# Side-chain replacements in a minibinder against a bacterial pyrophosphokinase

The binder covered a target helix rich in valine and alanine, the charged loop after it, and parts of the neighbouring strands and helices. This surface belongs to 2-amino-4-hydroxy-6-hydroxymethyldihydropteridine pyrophosphokinase, a folate biosynthesis enzyme, here from Gammaproteobacteria. The 88-residue minibinder met it with its second and third helices. Nothing was made or assayed; all structures and binding effects were computed.

Target sequence: MGLGSNLGDPVRQLVQAQAALAARDDLDLVRCSSLYRTPPMGPPGQPEYVNAVAMLRTHLAPEALLDRLQAIERRQGRVRSGPRWGPRTLDLDVLLYGRHRIHTPRLEVPHPGIASRAFVLVPLAELAPELDVPGLGRVSVLLARVDTSGIVRISP

Starting binder: MTDEEYARRYPRRVATLYRIIRRQRRDMLAEDRAAGASPEEFEAAAREYAEFGEQVRREFFEYANEVHEEELRERREARRARETGRGR

Structure prediction before any mutation:
């Protein structure tokens, strides 16, 4: 799953989100990537993003997992007002769900941005460079095709 | 449930929490050092990150108790359903 924030204290938002995932009895937080500072997309003047990827183990169905992620977003004060590309307190996205392809009104898996977004591919490649994304190929190959300029890992 | 009781029951979840907190403290202090923080600035940052870690810990246990209470309600509802369904 993907984590992102560019509003308030983005590092604190992502760390709190990781702790919230770890507190769930129906989720097992297996690994989390480093945090990355990433350039904003969309209108100029937006704050820099912080992004990460987490690996979860769960028995929840895909839409039930999405419900849990959305509940955490709401608990941390997620407000989705203003432009689509405006600042966001916390975004939690389902990137992959095993080897499944899912197309429902609420959920598309693999996430439609996974092949083209360096802020997803960089942290994902940290955790699983050899992972095959259904219909898209290996993470390391996808990463080689995107521009990673300006993305900085917060720790060595 | 108290934090200590929770930690005995779910040691892996609590270990994961502390790993998250320690990792972030380490990473942020490394970033401050790389940016040339003075000894005084570094100490101030260390206090700030410790306070943040405490906030994360408190929120973890608050949320964990909410989840645990949800589980207790589900067990009571399942127990009542089994008792009603056994009325044959």
């Amino acid at each position: 799953m993907g984590l992102g924030s560019n509003l308030g204290d983005p590092v604190r938002q992502l760390v709190q989100a990781q702790a919230a995932l770890a507190a769930r009895d129906d989720l097992d937080l297996v690994r989390c990537s480093s945090l990355y500072r990433t350039p904003p997309m969309g209108p100029p003047g937006q704050p820099e993003y912080v992004n990460a990827v987490a690996m979860l183990r769960t028995h929840l169905a895909p839409e039930a997992l999405l419900d849990r992620l959305q509940a955490i977003e709401r608990r941390q004060g997620r407000v989705r007002s203003g432009p689509r590309w405006g600042p966001r307190t916390l975004d939690l996205d389902v990137l992959l769900y095993g080897r499944h392809r899912i197309h429902t009104p609420r959920l598309e898996v693999p996430h439609p941005g996974i092949a083209s977004r360096a802020f997803v591919l960089v942290p994902l490649a940290e955790l699983a460079p050899e992972l095959d994304v259904p219909g898209l190929g290996r993470v390391s190959v996808l990463l080689a095709r995107v521009d990673t300029s300006g993305i900085v890992r917060i720790s060595p | 449930m108290t934090d200590e009781e929770y930690a005995r029951r779910y040691p892996r979840r609590v270990a994961t929490l502390y790993r998250i907190i320690r990792r972030q403290r380490r990473d942020m202090l490394a970033e401050d050092r790389a940016a040339g923080a003075s000894p005084e600035e570094f100490e101030a940052a260390a206090r700030e990150y410790a306070e943040f870690g405490e906030q994360v810990r408190r929120e973890f246990f608050e949320y964990a108790n909410e989840v645990h209470e949800e589980e207790l309600r589900e067990r009571r509802e399942a127990r009542r359903a089994r008792e009603t369904g056994r009325g044959r």

## Glu70 to Trp

Glu70 to Trp seemed to diminish predicted affinity sharply. The glutamate, on the binder's third helix, had formed a salt bridge with target Arg24. Tryptophan only grazed that arginine and target Arg68, apparently giving up a charge pair for very little packing. The starting design was kept.

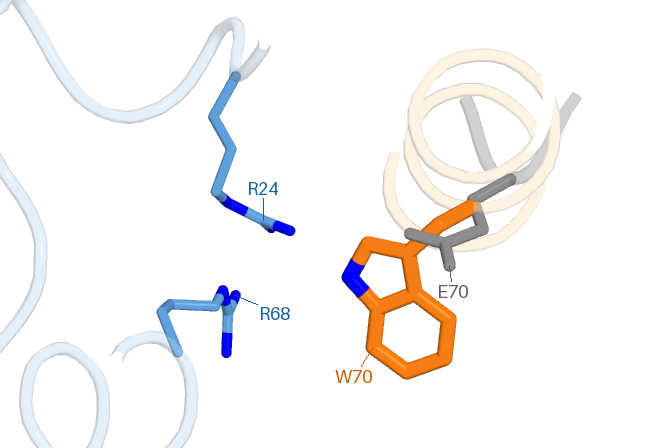
Glu70 to Trp, with the old side chain in gray, the new one in orange, and target Arg24 and Arg68 in blue. Only one of the repeated predictions is pictured each time, with dashes for its possible hydrogen bonds; the description keeps to bonds found in a majority of the models.

## Val67 to Asp

One turn earlier on that helix, Val67 to Asp weakened modelled binding. Aspartate kept valine's contact with target Arg24, adding a salt bridge to it and a hydrogen bond to the backbone of target Asp25. However, it also put a negative charge beside Asp25, which may have outweighed those gains. Valine stayed.

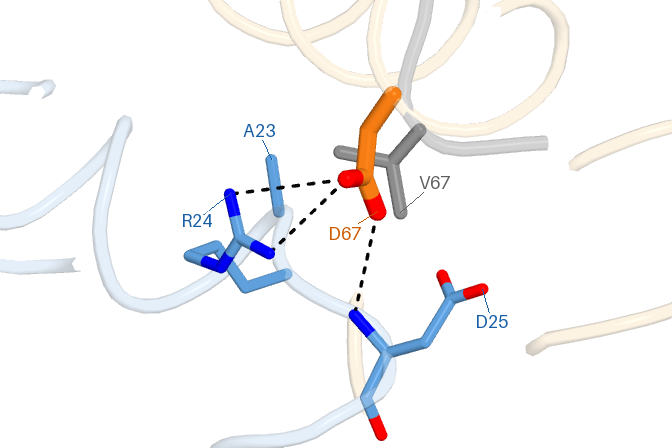
Val67 to Asp beside target Ala23, Arg24 and Asp25.

## Ile20 to Gly and Phe60 to Ile

Think of Ile20 to Gly with Phe60 to Ile as a large downgrade to predicted binding. Ile20, on the binder's second helix, had rested against target Gln18, while Phe60, on the third, had covered target Ala19, Ala22 and Ala23. The mutant could not be placed reliably on the target and was dropped. Lost packing and glycine's flexibility were plausible causes, but neither replacement could be blamed alone.

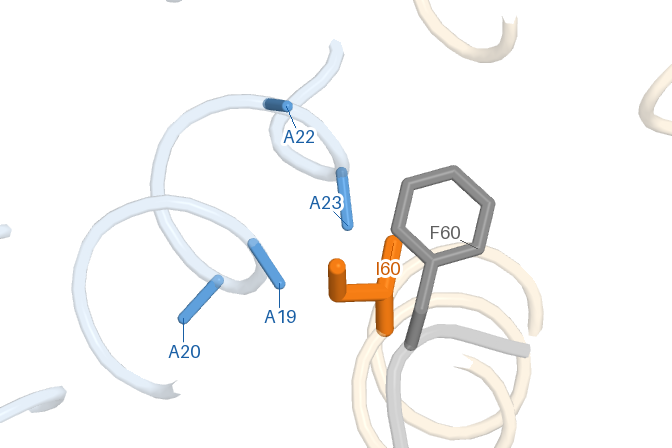
Phe60 to Ile, with the mutant overlaid on the earlier design's pose, near target Ala19, Ala20, Ala22 and Ala23.

## Gln24 to Trp and Tyr63 to Phe

Carrying Gln24 to Trp and Tyr63 to Phe, the binder was predicted to bind more strongly, and it became the best design so far. On the second helix, glutamine had touched target Val15, and the larger tryptophan reached Val11 too. On the third, phenylalanine lost tyrosine's hydrogen bond to target Arg24 but added contact with target Ile72. This mutant alone could not separate their contributions.

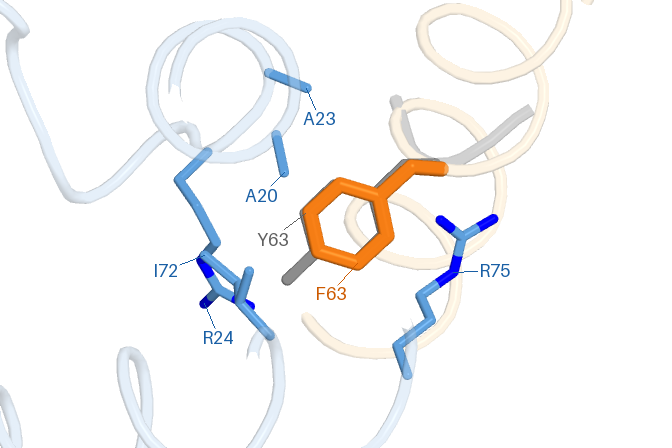
Tyr63 to Phe among target Ala20, Ala23, Arg24, Ile72 and Arg75.

## Asp27 to Met

Asp27 to Met seemed to leave computed affinity about the same. This second-helix aspartate had lain against target Ser155. Methionine touched target Leu35 and Ile154 instead, while binder Trp24 lost contact with target Val11. The changes may have cancelled out, and aspartate was retained.

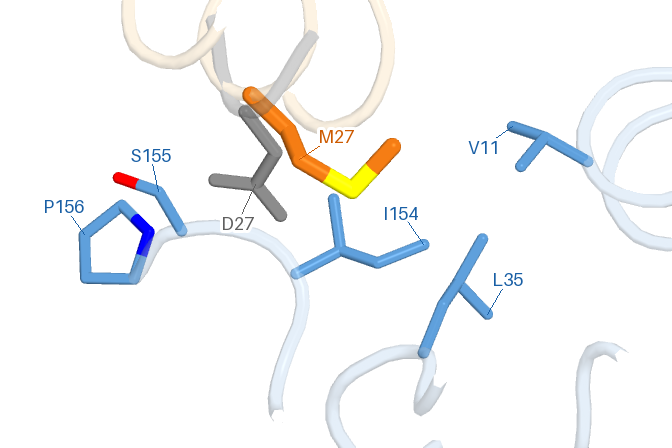
Asp27 to Met with target Val11, Leu35, Ile154, Ser155 and Pro156.

## Phe63 to Tyr

A reversion, Phe63 to Tyr, strengthened predicted binding and was carried forward. The ring kept most of its packing, and the hydroxyl restored the hydrogen bond to target Arg24, the likely source of the gain. The best design so far now differed from the start only by Gln24 to Trp, so the earlier improvement could be credited to tryptophan.

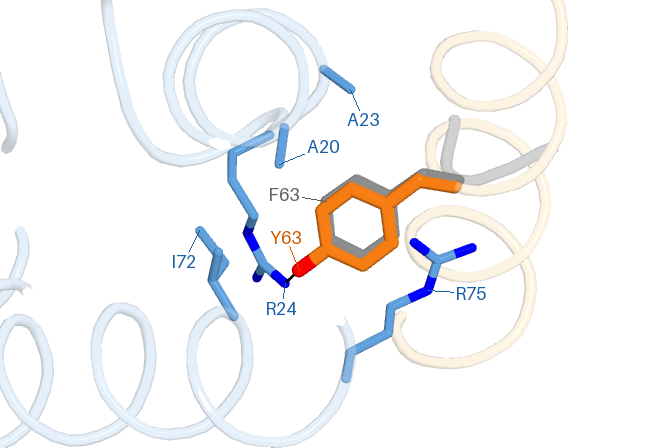
Phe63 to Tyr among target Ala20, Ala23, Arg24, Ile72 and Arg75.

## Glu48 to Trp and Phe52 to Glu

Glu48 to Trp with Phe52 to Glu amounted to a downgrade in modelled binding, and neither was kept. On the third helix, Glu48 had paired with target Arg12, and Phe52 had covered target Arg12, Val15 and Gln16. Tryptophan found no lasting partner. The new glutamate took over the salt bridge but sat near target Asp9, so the pair probably exchanged useful packing for some repulsion.

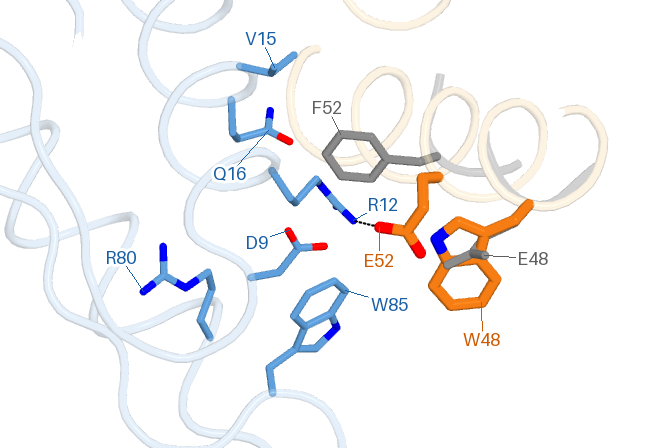
Phe52 to Glu and Glu48 to Trp with target Asp9, Arg12, Val15, Gln16, Arg80 and Trp85.

## Glu71 to Arg

With Glu71 to Arg, the mutant was expected to bind more tightly than the best design so far, and took its place. The glutamate, late in the third helix, had sat near the like charge of target Asp25. Arginine formed salt bridges with both Asp25 and Asp26 of that loop, which apparently outweighed its proximity to target Arg24 and Arg68.

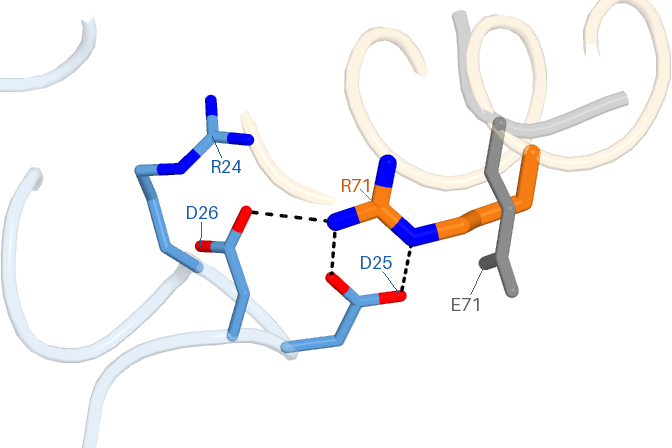
Glu71 to Arg beside target Arg24, Asp25 and Asp26.

## Val56 to Trp

Val56 to Trp appeared to lower predicted affinity. The third-helix valine had touched target Val15, whereas tryptophan spread over target Arg12, Val15 and Gln16. However, binder Phe52, Met28 and Thr16 lost their respective contacts with target Val15, Val11 and Leu29. The bulky ring probably disturbed the surrounding fit, and valine was kept.

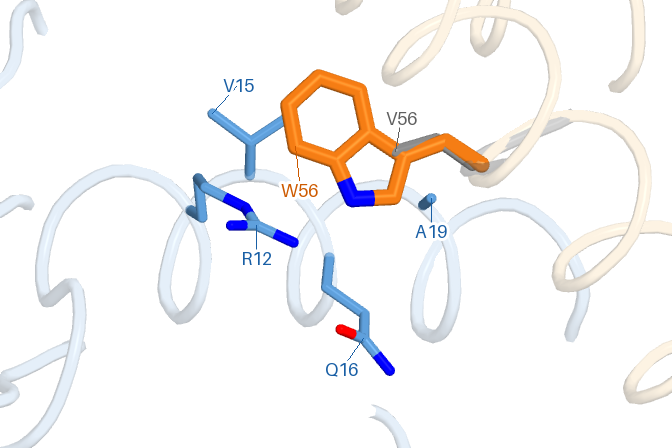
Val56 to Trp with target Arg12, Val15, Gln16 and Ala19.

## Arg23 to Leu

On the binder's second helix, Arg23 to Leu left modelled binding essentially as it was. Arginine had made hydrogen bonds to the target's Cys32 backbone and Ser34, and a salt bridge with its Glu126. Leucine made no stable contact, so the contacts did not explain why the replacement cost so little. Arginine stayed.

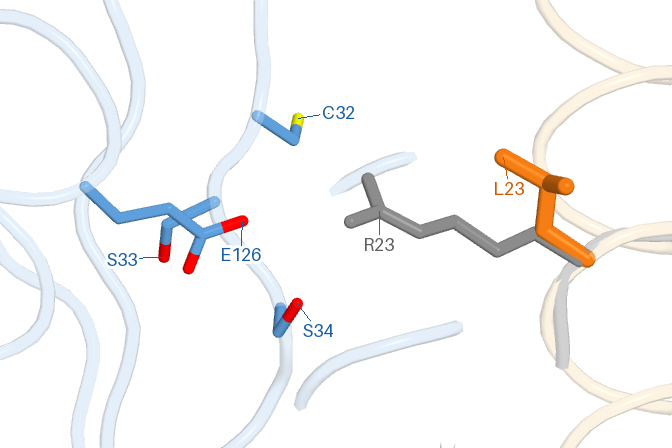
Arg23 to Leu near target Cys32, Ser33, Ser34 and Glu126.

## Phe60 to Thr

Think of Phe60 to Thr as a step down in predicted binding. In the best design so far, the ring lay over target Ala22 and Ala23; threonine reached only target Ala19. A small polar side chain presumably covered these alanines poorly, and it was not adopted.

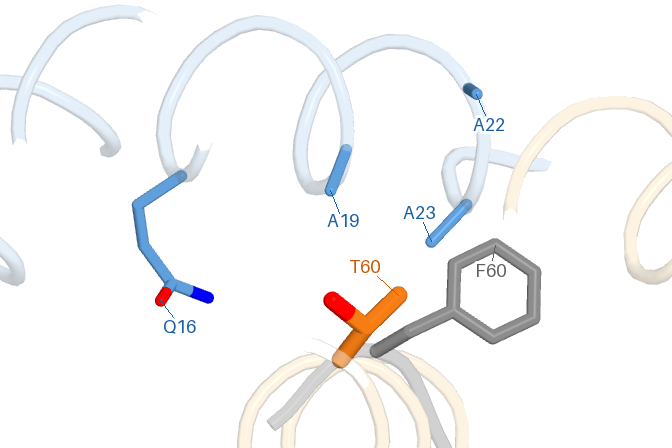
Phe60 to Thr with target Gln16, Ala19, Ala22 and Ala23.

## Phe60 to Leu

Carrying Phe60 to Leu, the binder was predicted to be far weaker than the best design so far. Leucine touched target Ala19 and Ala23 but missed Ala22. Hydrophobicity alone seemed insufficient, suggesting that the flat ring mattered, although the contacts did not explain why leucine cost more than threonine. Phenylalanine remained.

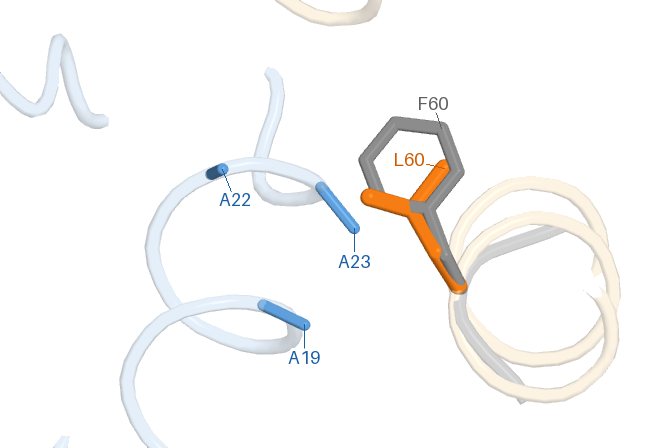
Phe60 to Leu with target Ala19, Ala22 and Ala23.

## Arg23 to Lys and Arg71 to Glu

Arg23 to Lys with Arg71 to Glu seemed to diminish computed affinity, and the mutant was set aside. Lysine lost arginine's polar network and only brushed target Ser34. Glutamate gave up the salt bridges to target Asp25 and Asp26 and brought back the repulsion. It was the likelier cause, given the single replacements already tried at both positions.

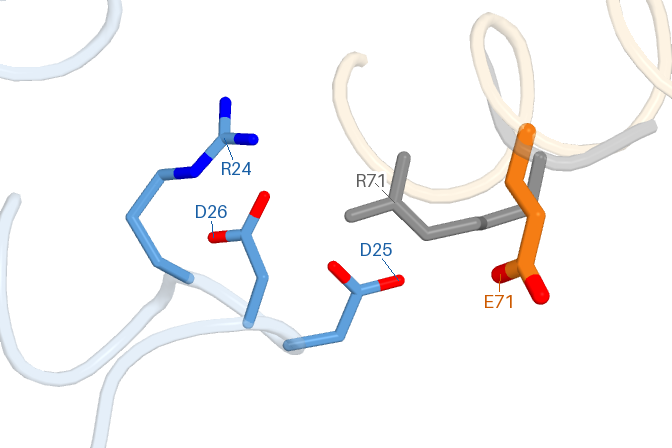
Arg71 to Glu beside target Arg24, Asp25 and Asp26.

## Phe52 to Pro and Val67 to Ala

Two third-helix replacements, Phe52 to Pro and Val67 to Ala, greatly weakened predicted binding and were discarded. Proline lost the ring's packing and scarcely reached target Arg12, while alanine kept contact with target Arg24 but not Asp25. Proline may also have distorted the helix, though neither replacement was tried alone.

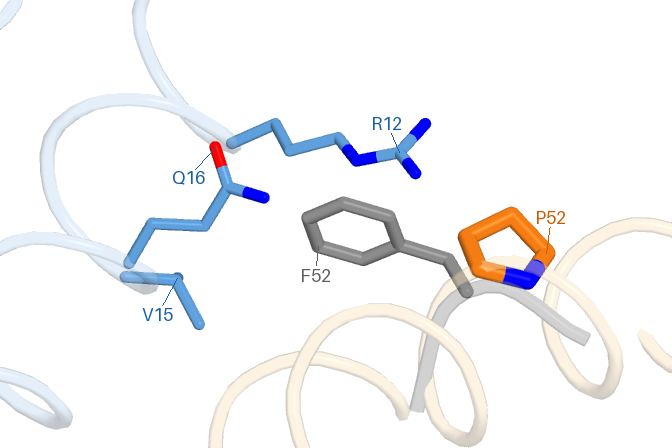
Phe52 to Pro near target Arg12, Val15 and Gln16.

## Arg13 to Phe

Arg13 to Phe was a large downgrade to expected binding and was not kept. From the second helix, arginine had donated hydrogen bonds to the target backbone at Ala22, Arg24 and Leu27 while resting against Asp25. Phenylalanine touched target Ala22 and Asp25 but could not supply those bonds, which probably accounted for the loss.

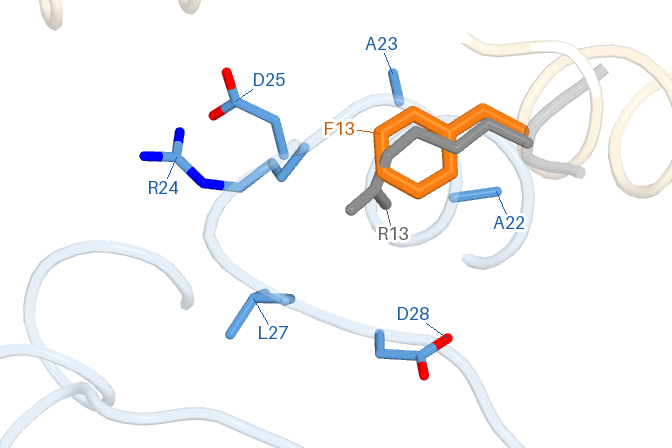
Arg13 to Phe with target Ala22, Ala23, Arg24, Asp25, Leu27 and Asp28.

## The final design and what the target wants

The best design overall carried Gln24 to Trp and Glu71 to Arg. It was predicted to bind far better than the start, with a confidently modelled interface.

Final binder: MTDEEYARRYPRRVATLYRIIRRWRRDMLAEDRAAGASPEEFEAAAREYAEFGEQVRREFFEYANEVHEERLRERREARRARETGRGR

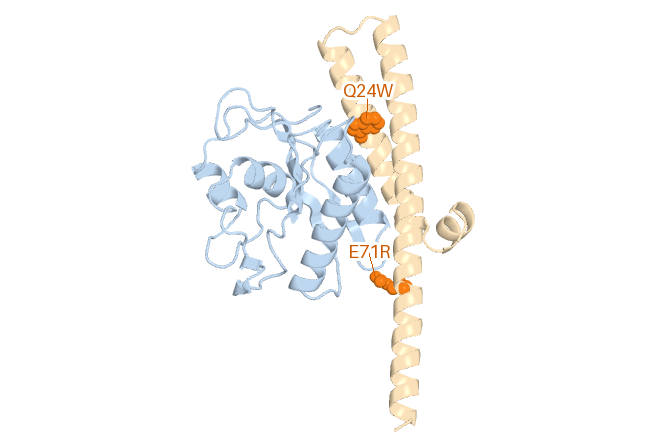
The whole final complex, with the target in pale blue, the binder in pale orange, and the side chains that differ from the start as orange spheres.

Along the target's helix, the predictions favored well-placed aromatic side chains: binder Trp24 against target Val15, binder Phe60 over the alanines, and probably binder Phe52, which was replaced only in double mutants. Binder position 56 did better with a compact valine than with tryptophan.

Around the target's loop, they favored matched charges and hydrogen bonds. Binder Arg13 held the loop backbone, binder Tyr63 and Glu70 engaged target Arg24, and binder Arg71 paired with target Asp25 and Asp26. Binder positions 23 and 27 were more forgiving, each tolerating a hydrophobic replacement.

The predictions argued against acidic residues at binder positions 67 and 71, smaller side chains at 60, and aromatic rings in place of the charged residues at 13 and 70. Glycine and proline in the contacting helices also looked risky, though each appeared only alongside another replacement.